# Designing an antibody Fv against TraR

A glutamate near the end of a helix sits at the center of this site on the conjugal transfer protein TraR from Pseudoalteromonas. The binder is an antibody Fv. Nothing here is measured: every structure and every effect on binding is a prediction.

Target: MHHQKILNDEIAQVKLHILTMLSQSAYPAHQHLIKILNSTANNEWLDCAAQKLGPEYALLINRMTKLEAAVSQIEIGQYGYCCDCEEKISAKLLEQDPAIQRCTKCAS

Starting design: VH: QVQLQQSGAELVKPGASVKISCKASGVDLINKGINWVKQRPGKGLEWIGQIVIYNGMTNYNGKFKGKATLTADKSSSTAYMQLSSLSSEDSAVYFCARMPAKYSDDQRGYWGQGTSVTVSS VL: DIQMTQTTSSLSASLGDRVTISCRASQDIEGYLNWYQQKPDGTVKLLIYYASSLHSGVPSRFSGSGSGTDYSLTISNLEQEDIATYFCQQYGSRVWTFGGGTKLEIK

In silico complex, binder last:
Amino acid sequence: MHHQKILNDEIAQVKLHILTMLSQSAYPAHQHLIKILNSTANNEWLDCAAQKLGPEYALLINRMTKLEAAVSQIEIGQYGYCCDCEEKISAKLLEQDPAIQRCTKCAS
Amino acid sequence: QVQLQQSGAELVKPGASVKISCKASGVDLINKGINWVKQRPGKGLEWIGQIVIYNGMTNYNGKFKGKATLTADKSSSTAYMQLSSLSSEDSAVYFCARMPAKYSDDQRGYWGQGTSVTVSS
Amino acid sequence: DIQMTQTTSSLSASLGDRVTISCRASQDIEGYLNWYQQKPDGTVKLLIYYASSLHSGVPSRFSGSGSGTDYSLTISNLEQEDIATYFCQQYGSRVWTFGGGTKLEIK
């Protein structure tokens, strides 16, 4: 299972989705935000986007947050463990949502 | 060249604290786990914990909770380990290292040169 | 926590020999096992990752094998530079652990 590649691919897709929505906006401020985001370092991108983007982007920002947390969890051996009870999250749940943070029991 | 450059040797008194550094250079390690490992003379290696410099996310060996505190400064690509309430059992060489992680698409490892900490009255 | 056992703490061999160092996990680690070499000067490097994958720049006389709970490192055609202590380390669980090490000496 190549979880980090799956996570990184979805990160790229969500970034592209945000930038595409901005490019289709009629507001000149959104065209300026594209320039800002394109010049922002990868390790600051999400914080910058979350600070500057309006509520219509909230679902995409929330998804980015979970994806970046999951990548960090891989690097410190915490990926695939529930953040509340620390038990393994099932392989089926991880296949359905590779950025899942909680097992079925703790999610209810 | 990838380097994990650690701060120099420390001679400290019992009860004090010490903070040692690990600066990453030569490749972008800011989003990778930096591990800390203890080795007392003639002993094996003990894994203390790890940190991601990018966001400060940590994972500790429970044996070292309360003894070791891991922090990071992403602007300087530097990880830190503070050891508190030092006793003779804390006298050791401490390494920082990037070590392979499960599910990571980068399985390369790099070790710092080690930092000797001597706790002496 | 997963305990890692290297039952042989020291080993003597001759130049040119083939040696095998064993490592056992207290539970299945699914091949998530590294081998490290620590030279007498204290420097440490990764030899093998994921049980059998040779790390870049490591001589091919080093090889790793095993699965489940039982793993081994084999050094063929032993050379003077192979004087070192060898550690296994599991990363198949949330808390990472090392074996106690096997010190290799050359007669």
């Amino acid at each position: 299972m190549h979880h980090q590649k799956i996570l990184n691919d979805e990160i790229a897709q969500v970034k592209l989705h945000i930038l595409t929505m901005l490019s289709q906006s009629a507001y000149p401020a959104h065209q300026h935000l594209i320039k800002i985001l394109n010049s922002t370092a990868n390790n600051e991108w999400l914080d910058c986007a979350a600070q500057k983007l309006g509520p219509e982007y909230a679902l995409l920002i929330n998804r980015m947050t979970k994806l970046e947390a999951a990548v960090s969890q891989i690097e410190i051996g915490q990926y695939g463990y529930c953040c509340d009870c620390e038990e393994k999250i099932s392989a089926k749940l991880l296949e359905q949502d590779p950025a899942i943070q909680r097992c079925t029991k703790c999610a209810s | 060249q990838v380097q994990l450059q650690q701060s120099g040797a420390e001679l400290v008194k019992p009860g004090a604290s010490v903070k040692i550094s690990c600066k990453a250079s030569g490749v972008d390690l800011i989003n990778k786990g930096i591990n800390w490992v203890k080795q007392r003379p003639g002993k094996g290696l003990e894994w203390i914990g790890q940190i991601v410099i990018y966001n400060g996310m940590t994972n500790y060996n429970g044996k070292f909770k309360g003894k070791a505190t891991l922090t990071a400064d992403k602007s300087s690509s530097t990880a830190y380990m503070q050891l508190s309430s030092l006793s003779s059992e804390d006298s050791a060489v401490y390494f920082c290292a990037r070590m392979p992680a499960k599910y990571s698409d980068d399985q390369r490892g790099y070790w710092g040169q080690g930092t000797s900490v001597t706790v002496s009255s | 926590d997963i305990q890692m056992t290297q039952t042989t703490s020291s080993l003597s061999a001759s130049l040119g020999d083939r040696v095998t160092i064993s490592c056992r996990a207290s539970q299945d680690i699914e091949g998530y096992l590294n081998w490290y070499q620590q030279k007498p000067d204290g420097t440490v490097k990764l030899l093998i990752y994921y049980a059998s994958s040779l790390h870049s720049g490591v001589p091919s006389r080093f090889s790793g094998s095993g699965s489940g709970t039982d793993y081994s490192l084999t050094i063929s055609n032993l050379e003077q530079e192979d004087i070192a202590t060898y550690f296994c380390q599991q990363y198949g669980s949330r808390v990472w652990t090392f074996g106690g090490g096997t010190k290799l000496e050359i007669k």

Binder residues carry H: (heavy chain) or L: (light chain), numbered sequentially along each chain; target residues have no prefix. The central glutamate is E75. Each round mutates the reference, the best design so far, which is initially the starting design.

## Round 1: H:N31Q, H:G33F, H:D105P

In CDR-H1, H:N31 grazes E75 and the H:G33 backbone hydrogen-bonds to it. In CDR-H3, the H:D105 backbone bonds to Q4. The predicted consequence of these mutations is preserved binding, and the reference stays.

The pose shifts: H:F33 meets I76, H:P105 meets E75, and H:Q31 finds no lasting partner. New contacts elsewhere may offset the lost hydrogen bonds.

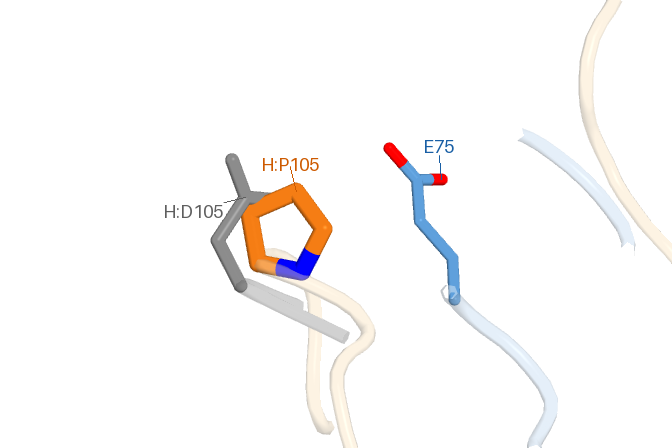
H:D105P near E75, with the old binder overlaid on the new pose (old side chain gray, new orange, target blue). Here and below, any dashes link polar atoms that lie close in one sampled model; only those that persist from model to model count as bonds in the text.

## Round 2: H:Q50E, H:N55S, L:R94I

In CDR-H2, H:Q50 rests against I76 and H:N55 hydrogen-bonds to S72. L:R94, in CDR-L3, touches Q78 and Y81 and forms a salt bridge with E86. After these mutations, the modelled binder holds on about as tightly as the reference, which stays.

H:E50 and H:S55 keep their predecessors' contacts, while L:I94 retains only Q78. A new salt bridge from H:K32 to E75 may compensate.

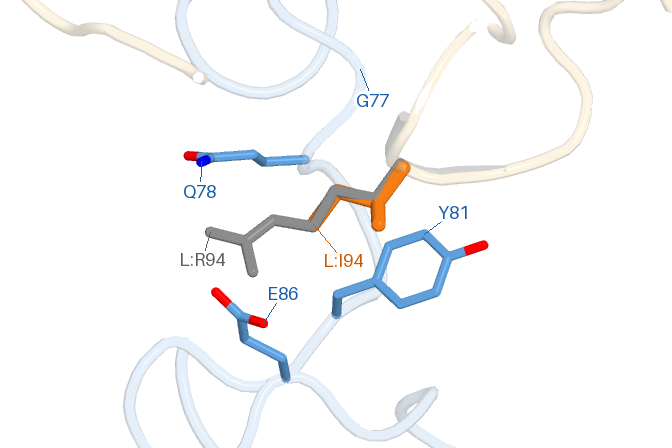
L:R94I beside Q78, Y81 and E86.

## Round 3: H:Y54T, H:N55E, H:S104V

H:Y54, in CDR-H2, touches N43 and hydrogen-bonds to E68. H:N55 bonds to S72, and H:S104, in CDR-H3, to Q4 and E75. Our model estimates that these mutations greatly diminish binding.

No reliable pose emerges. Valine lacks serine's hydroxyl and threonine lacks tyrosine's reach, so several interactions may disappear together.

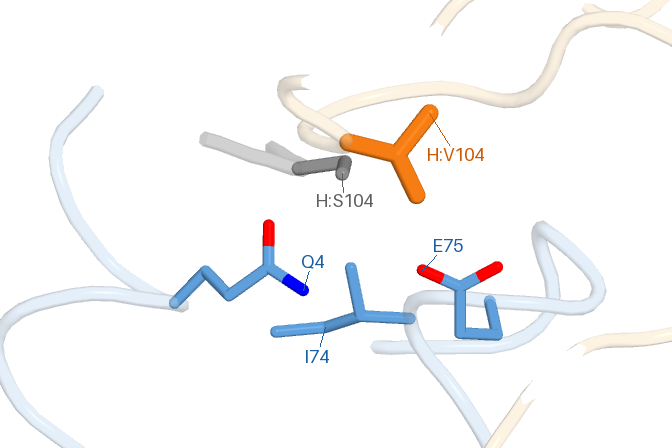
H:S104V near Q4, I74 and E75.

## Round 4: H:Q50I, H:S104T, H:D105G

H:Q50 contacts I76, H:S104 bonds to Q4 and E75, and H:D105 lies against Q4. Upon mutation, the complex is predicted to form as readily as before, and the reference stays.

H:I50 still meets I76, H:T104 keeps a hydrogen bond to Q4, and H:G105 only skims the target. Threonine's hydroxyl plausibly stands in for part of serine's role.

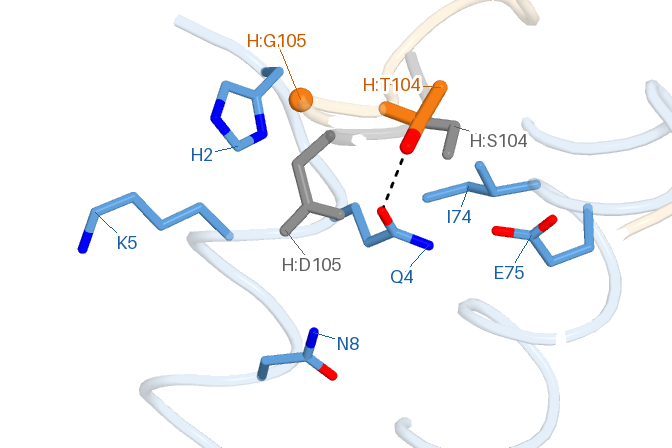
H:S104T and H:D105G near Q4, I74 and E75.

## Round 5: H:N31R, H:Y54F, H:A101P

H:N31 grazes E75, H:Y54 engages N43 and E68, and H:A101, in CDR-H3, rests against E75. The predicted consequence is stronger binding, and this variant becomes the reference.

H:R31 hydrogen-bonds to N43 and the N42 backbone. H:P101 contacts both I74 and E75, while H:F54 keeps N43 but loses the bond to E68. Arginine's reach and proline's rigidity may both help, though their contributions cannot be separated.

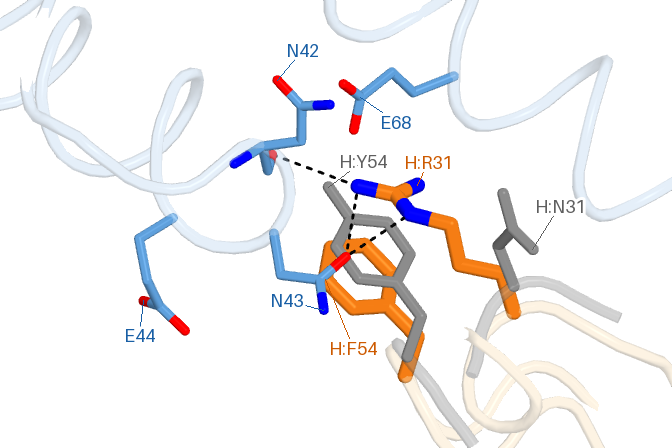
H:Y54F and H:N31R beside N42, N43 and E68.

## Round 6: H:N59Y, H:R98K, H:S104M

H:N59, in CDR-H2, hydrogen-bonds to Q78 and the I76 backbone. H:R98, at the base of CDR-H3, forms a salt bridge with E75, and H:S104 bonds to Q4 and E75. After these mutations, the modelled binder holds on more loosely than the reference.

H:Y59 bonds to Q73 instead, H:K98 loses steady contact, and H:M104 merely leans on E75. Losing polar partners around this glutamate is a likely cost; lysine keeps the charge but is shorter than arginine.

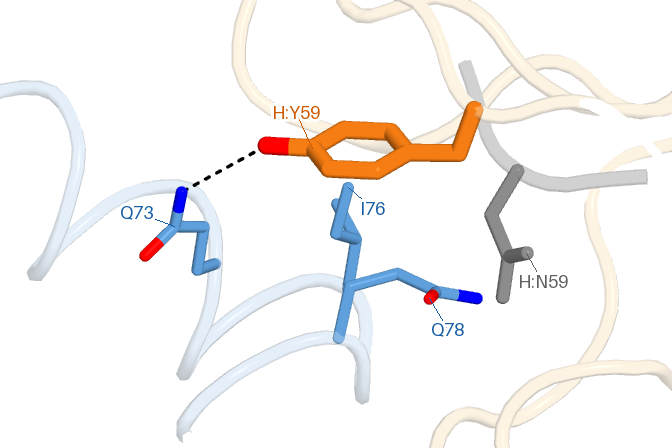
H:N59Y beside Q73, I76 and Q78.

## Round 7: H:I51D, H:N59D, H:S104D

H:I51, in CDR-H2, brushes I76, while H:N59 bonds to I76 and Q78, and H:S104 to Q4 and E75. Our model estimates that the mutations sharply diminish binding.

The binder has no dependable placement. Added carboxylates probably suit this acidic site poorly, especially beside E75.

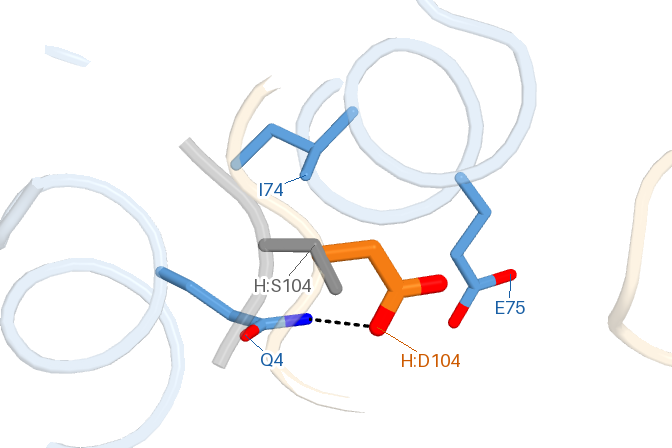
H:S104D near Q4, I74 and E75.

## Round 8: H:K102I, H:Y103F, H:S104L

In CDR-H3, H:K102 sits near the like-charged K88. H:Y103 contacts target histidine H3, I74 and Y79, and H:S104 bonds to Q4 and E75. Upon mutation, the complex is predicted to form far less readily.

The pose is unresolved. Stripping polar groups from the loop may cost more than relieving the repulsion gains.

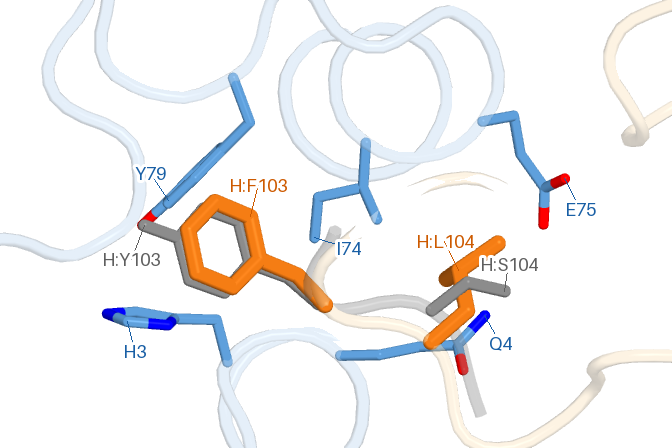
H:Y103F and H:S104L near target H3, Q4, I74, E75 and Y79.

## Round 9: H:G33R, H:N55R, H:S104T

The H:G33 backbone bonds to E75, H:N55 to S72, and H:S104 to Q4 and E75. The predicted consequence is much weaker binding.

No trustworthy pose is found. Threonine is tolerated in round 4, so suspicion falls on the arginines: even an acidic site need not welcome positive charge everywhere.

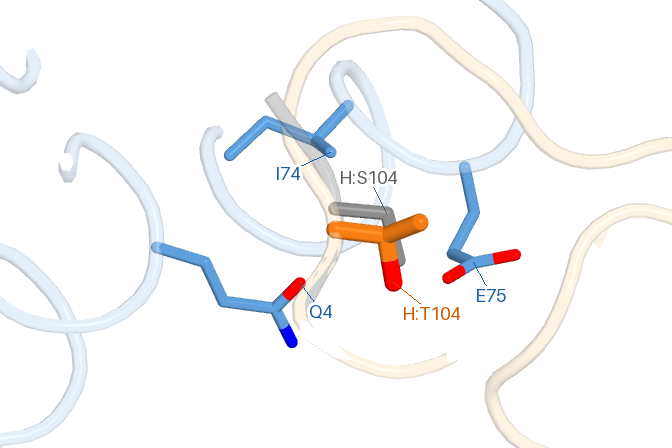
H:S104T near Q4, I74 and E75, overlaid on the earlier design's pose.

## Round 10: H:F54Y, H:Y103G, H:R108K

H:F54 touches N43, H:Y103 lies against target H3, I74 and Y79, and H:R108, in CDR-H3, has no steady target partner. After these mutations, the modelled binder holds on far more tightly, and it becomes the reference.

H:Y54 regains the hydrogen bond to E68, H:G103 only skims Q4 and I74, and H:K108 stays clear of the target. Elsewhere, H:I30 and framework H:K74 engage N43, and H:V52 meets S72. Removing the large ring may let the binder settle toward N43, although the restored hydroxyl could also contribute.

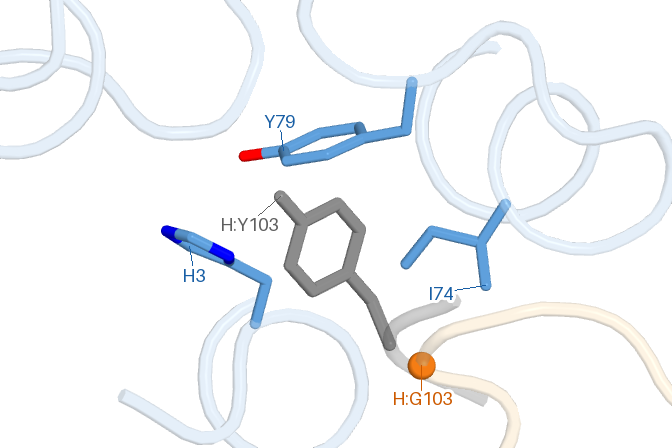
H:Y103G near target H3, I74 and Y79.

## Round 11: H:I51L, H:T58N, H:G103A

H:I51 brushes I76, the H:T58 backbone in CDR-H2 bonds to Q78, and H:G103 skims Q4 and I74. Our model estimates that the mutations greatly diminish binding.

H:L51 changes little, H:N58 loses the backbone bond, and H:A103 presses against I74. Either the lost bond or reduced loop freedom could be responsible.

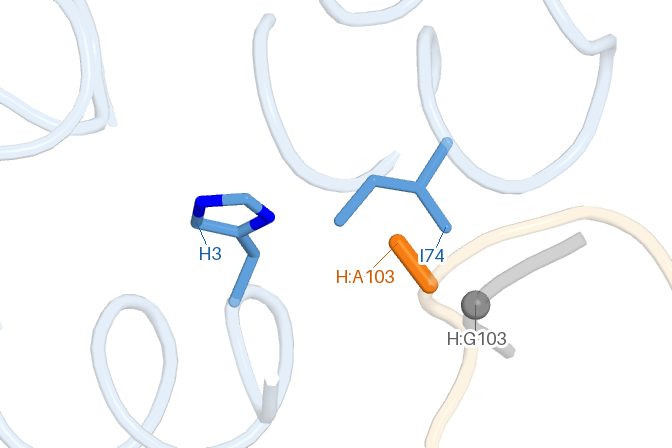
H:G103A near target H3 and I74.

## Round 12: H:V52I, H:S104G, L:R94K

H:V52, in CDR-H2, touches S72, H:S104 bonds to E75, and L:R94 pairs with E86. Upon mutation, the complex is predicted to form much less readily.

H:I52 adds contact with I76, and L:K94 keeps the salt bridge. However, H:G104 loses the bond to E75, and the H:R31–N43 and H:Y54–E68 bonds also vanish. These polar losses probably outweigh the extra packing.

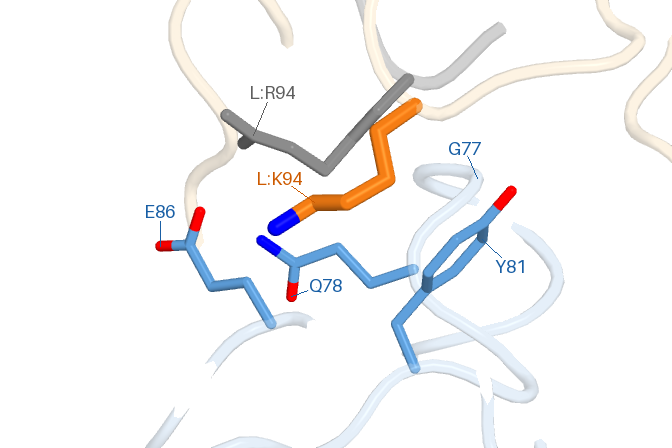
L:R94K beside Q78, Y81 and E86.

## Round 13: H:V27H, H:G33Y, H:P101Y

H:V27, in CDR-H1, grazes N43, H:G33 lightly touches E75 and I76, and H:P101 rests against E75. The predicted consequence is much weaker binding.

The model cannot place the binder reliably. The tyrosines may together crowd the helix, though an aromatic residue at H:33 is accommodated in the shifted pose of round 1.

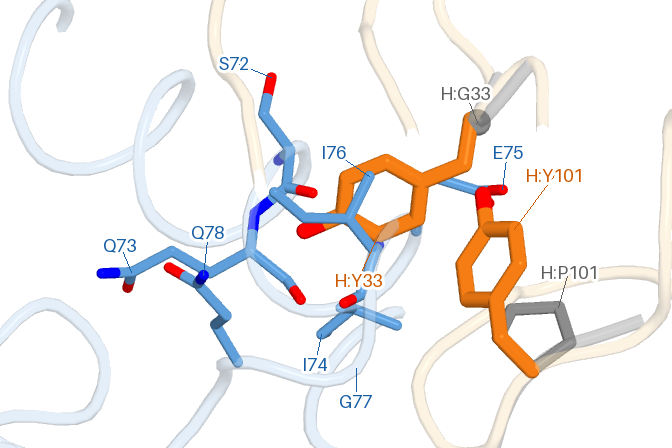
H:P101Y and H:G33Y near I74, E75 and I76, overlaid on the earlier design's pose.

## Round 14: H:V27H, H:G33S, H:D105V

H:V27 grazes N43, H:G33 skims E75 and I76, and the H:D105 backbone bonds to Q4. After these mutations, the modelled binder holds on far more loosely than the reference.

H:S33 hydrogen-bonds to E75, H:V105 touches Q4 and K5 without the backbone bond, and H:H27 has no stable contact. The H:R31–N43, H:Y54–E68 and H:N59–Q78 bonds disappear, so the local gain apparently fails to cover losses across the site.

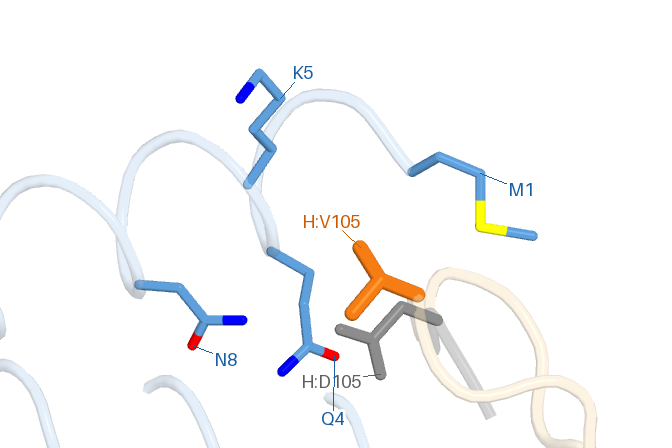
H:D105V near Q4, K5 and N8.

## Round 15: H:R31A, H:R98Y, L:R94K

H:R31 bonds to N42 and N43 and forms a salt bridge with E68. H:R98 pairs with E75, and L:R94 with E86. Our model estimates that the mutations sharply diminish binding.

No credible pose results. Lysine preserves the E86 bridge in round 12, so losing the heavy-chain charges is the likelier cause.

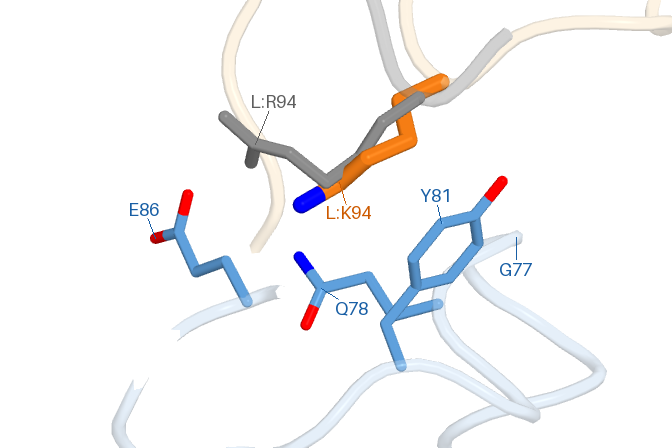
L:R94K near Q78, Y81 and E86.

## Round 16: H:R31F, H:Q50R, H:V52F

H:R31 engages N42, N43 and E68, H:Q50 contacts I76, and H:V52 touches S72. Upon mutation, the complex is predicted to form far less readily.

The pose is uncertain. Phenylalanine cannot reproduce arginine's polar bonds, and the larger CDR-H2 side chains may crowd the helix.

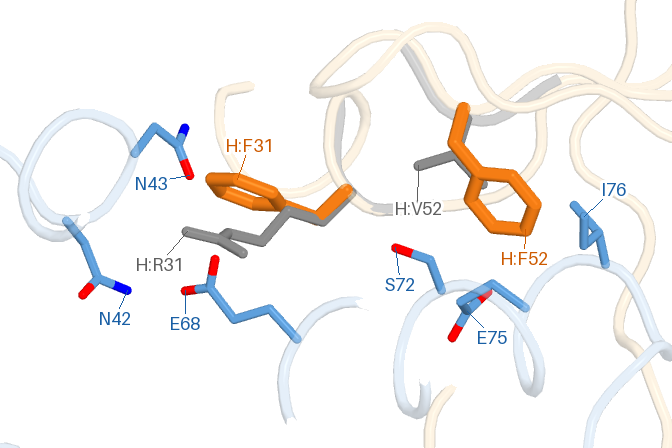
H:R31F and H:V52F near N43, E68 and S72, overlaid on the earlier design's pose.

## Round 17: H:R31N, H:P101A, H:G103Y

H:R31 engages N42, N43 and E68, H:P101 rests against E75, and H:G103 skims Q4 and I74. The predicted consequence of restoring their starting residues is much weaker binding.

No reliable pose emerges. The variant differs from the start only by H:R108K, which suggests that the restored positions jointly account for much of the earlier gain.

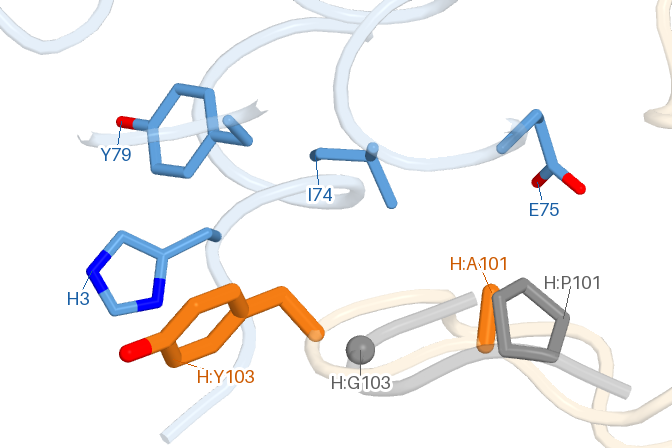
H:G103Y and H:P101A near target H3, I74, E75 and Y79.

## The final design

The best design comes from round 10 and carries H:N31R, H:A101P, H:Y103G and H:R108K. Its interface is confidently modelled, and its predicted binding is far stronger than the starting design's.

Final design: VH: QVQLQQSGAELVKPGASVKISCKASGVDLIRKGINWVKQRPGKGLEWIGQIVIYNGMTNYNGKFKGKATLTADKSSSTAYMQLSSLSSEDSAVYFCARMPPKGSDDQKGYWGQGTSVTVSS VL: DIQMTQTTSSLSASLGDRVTISCRASQDIEGYLNWYQQKPDGTVKLLIYYASSLHSGVPSRFSGSGSGTDYSLTISNLEQEDIATYFCQQYGSRVWTFGGGTKLEIK

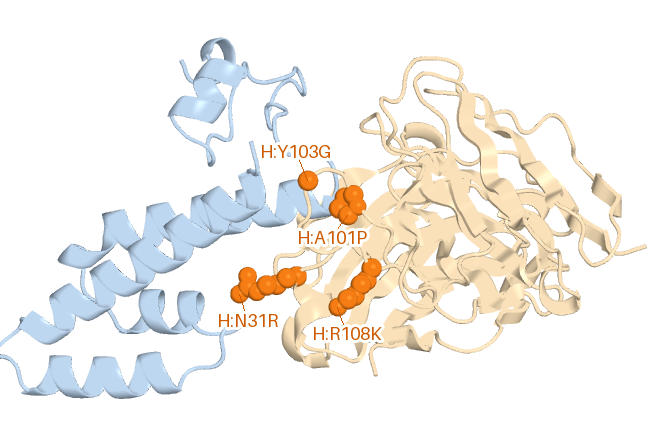
The whole final complex, with the target pale blue, the binder pale orange and side chains that differ from the start as orange spheres.

## What this target wants from a binder

The predictions favor well-placed positive charges and hydrogen-bond donors, although grouped mutations leave individual contributions uncertain. E75 is best served by arginine at H:98 and a small hydroxyl side chain at H:104, with compact proline at H:101 and glycine nearby at H:103. Around N43 and E68, the favored partners are arginine at H:31 and tyrosine at H:54, while H:K74 reaches E44 and D47.

Along the helix, H:V52 and H:M57 supply nonpolar contact, a small polar residue at H:55 bonds to S72, and H:N59 and the H:T58 backbone hold Q78. H:50 and L:94 appear more forgiving.

The predictions argue against adding negative charge or several bulky side chains around E75, removing the arginines at H:31 and H:98, and trading the distributed hydrogen bonds for a local gain in contact.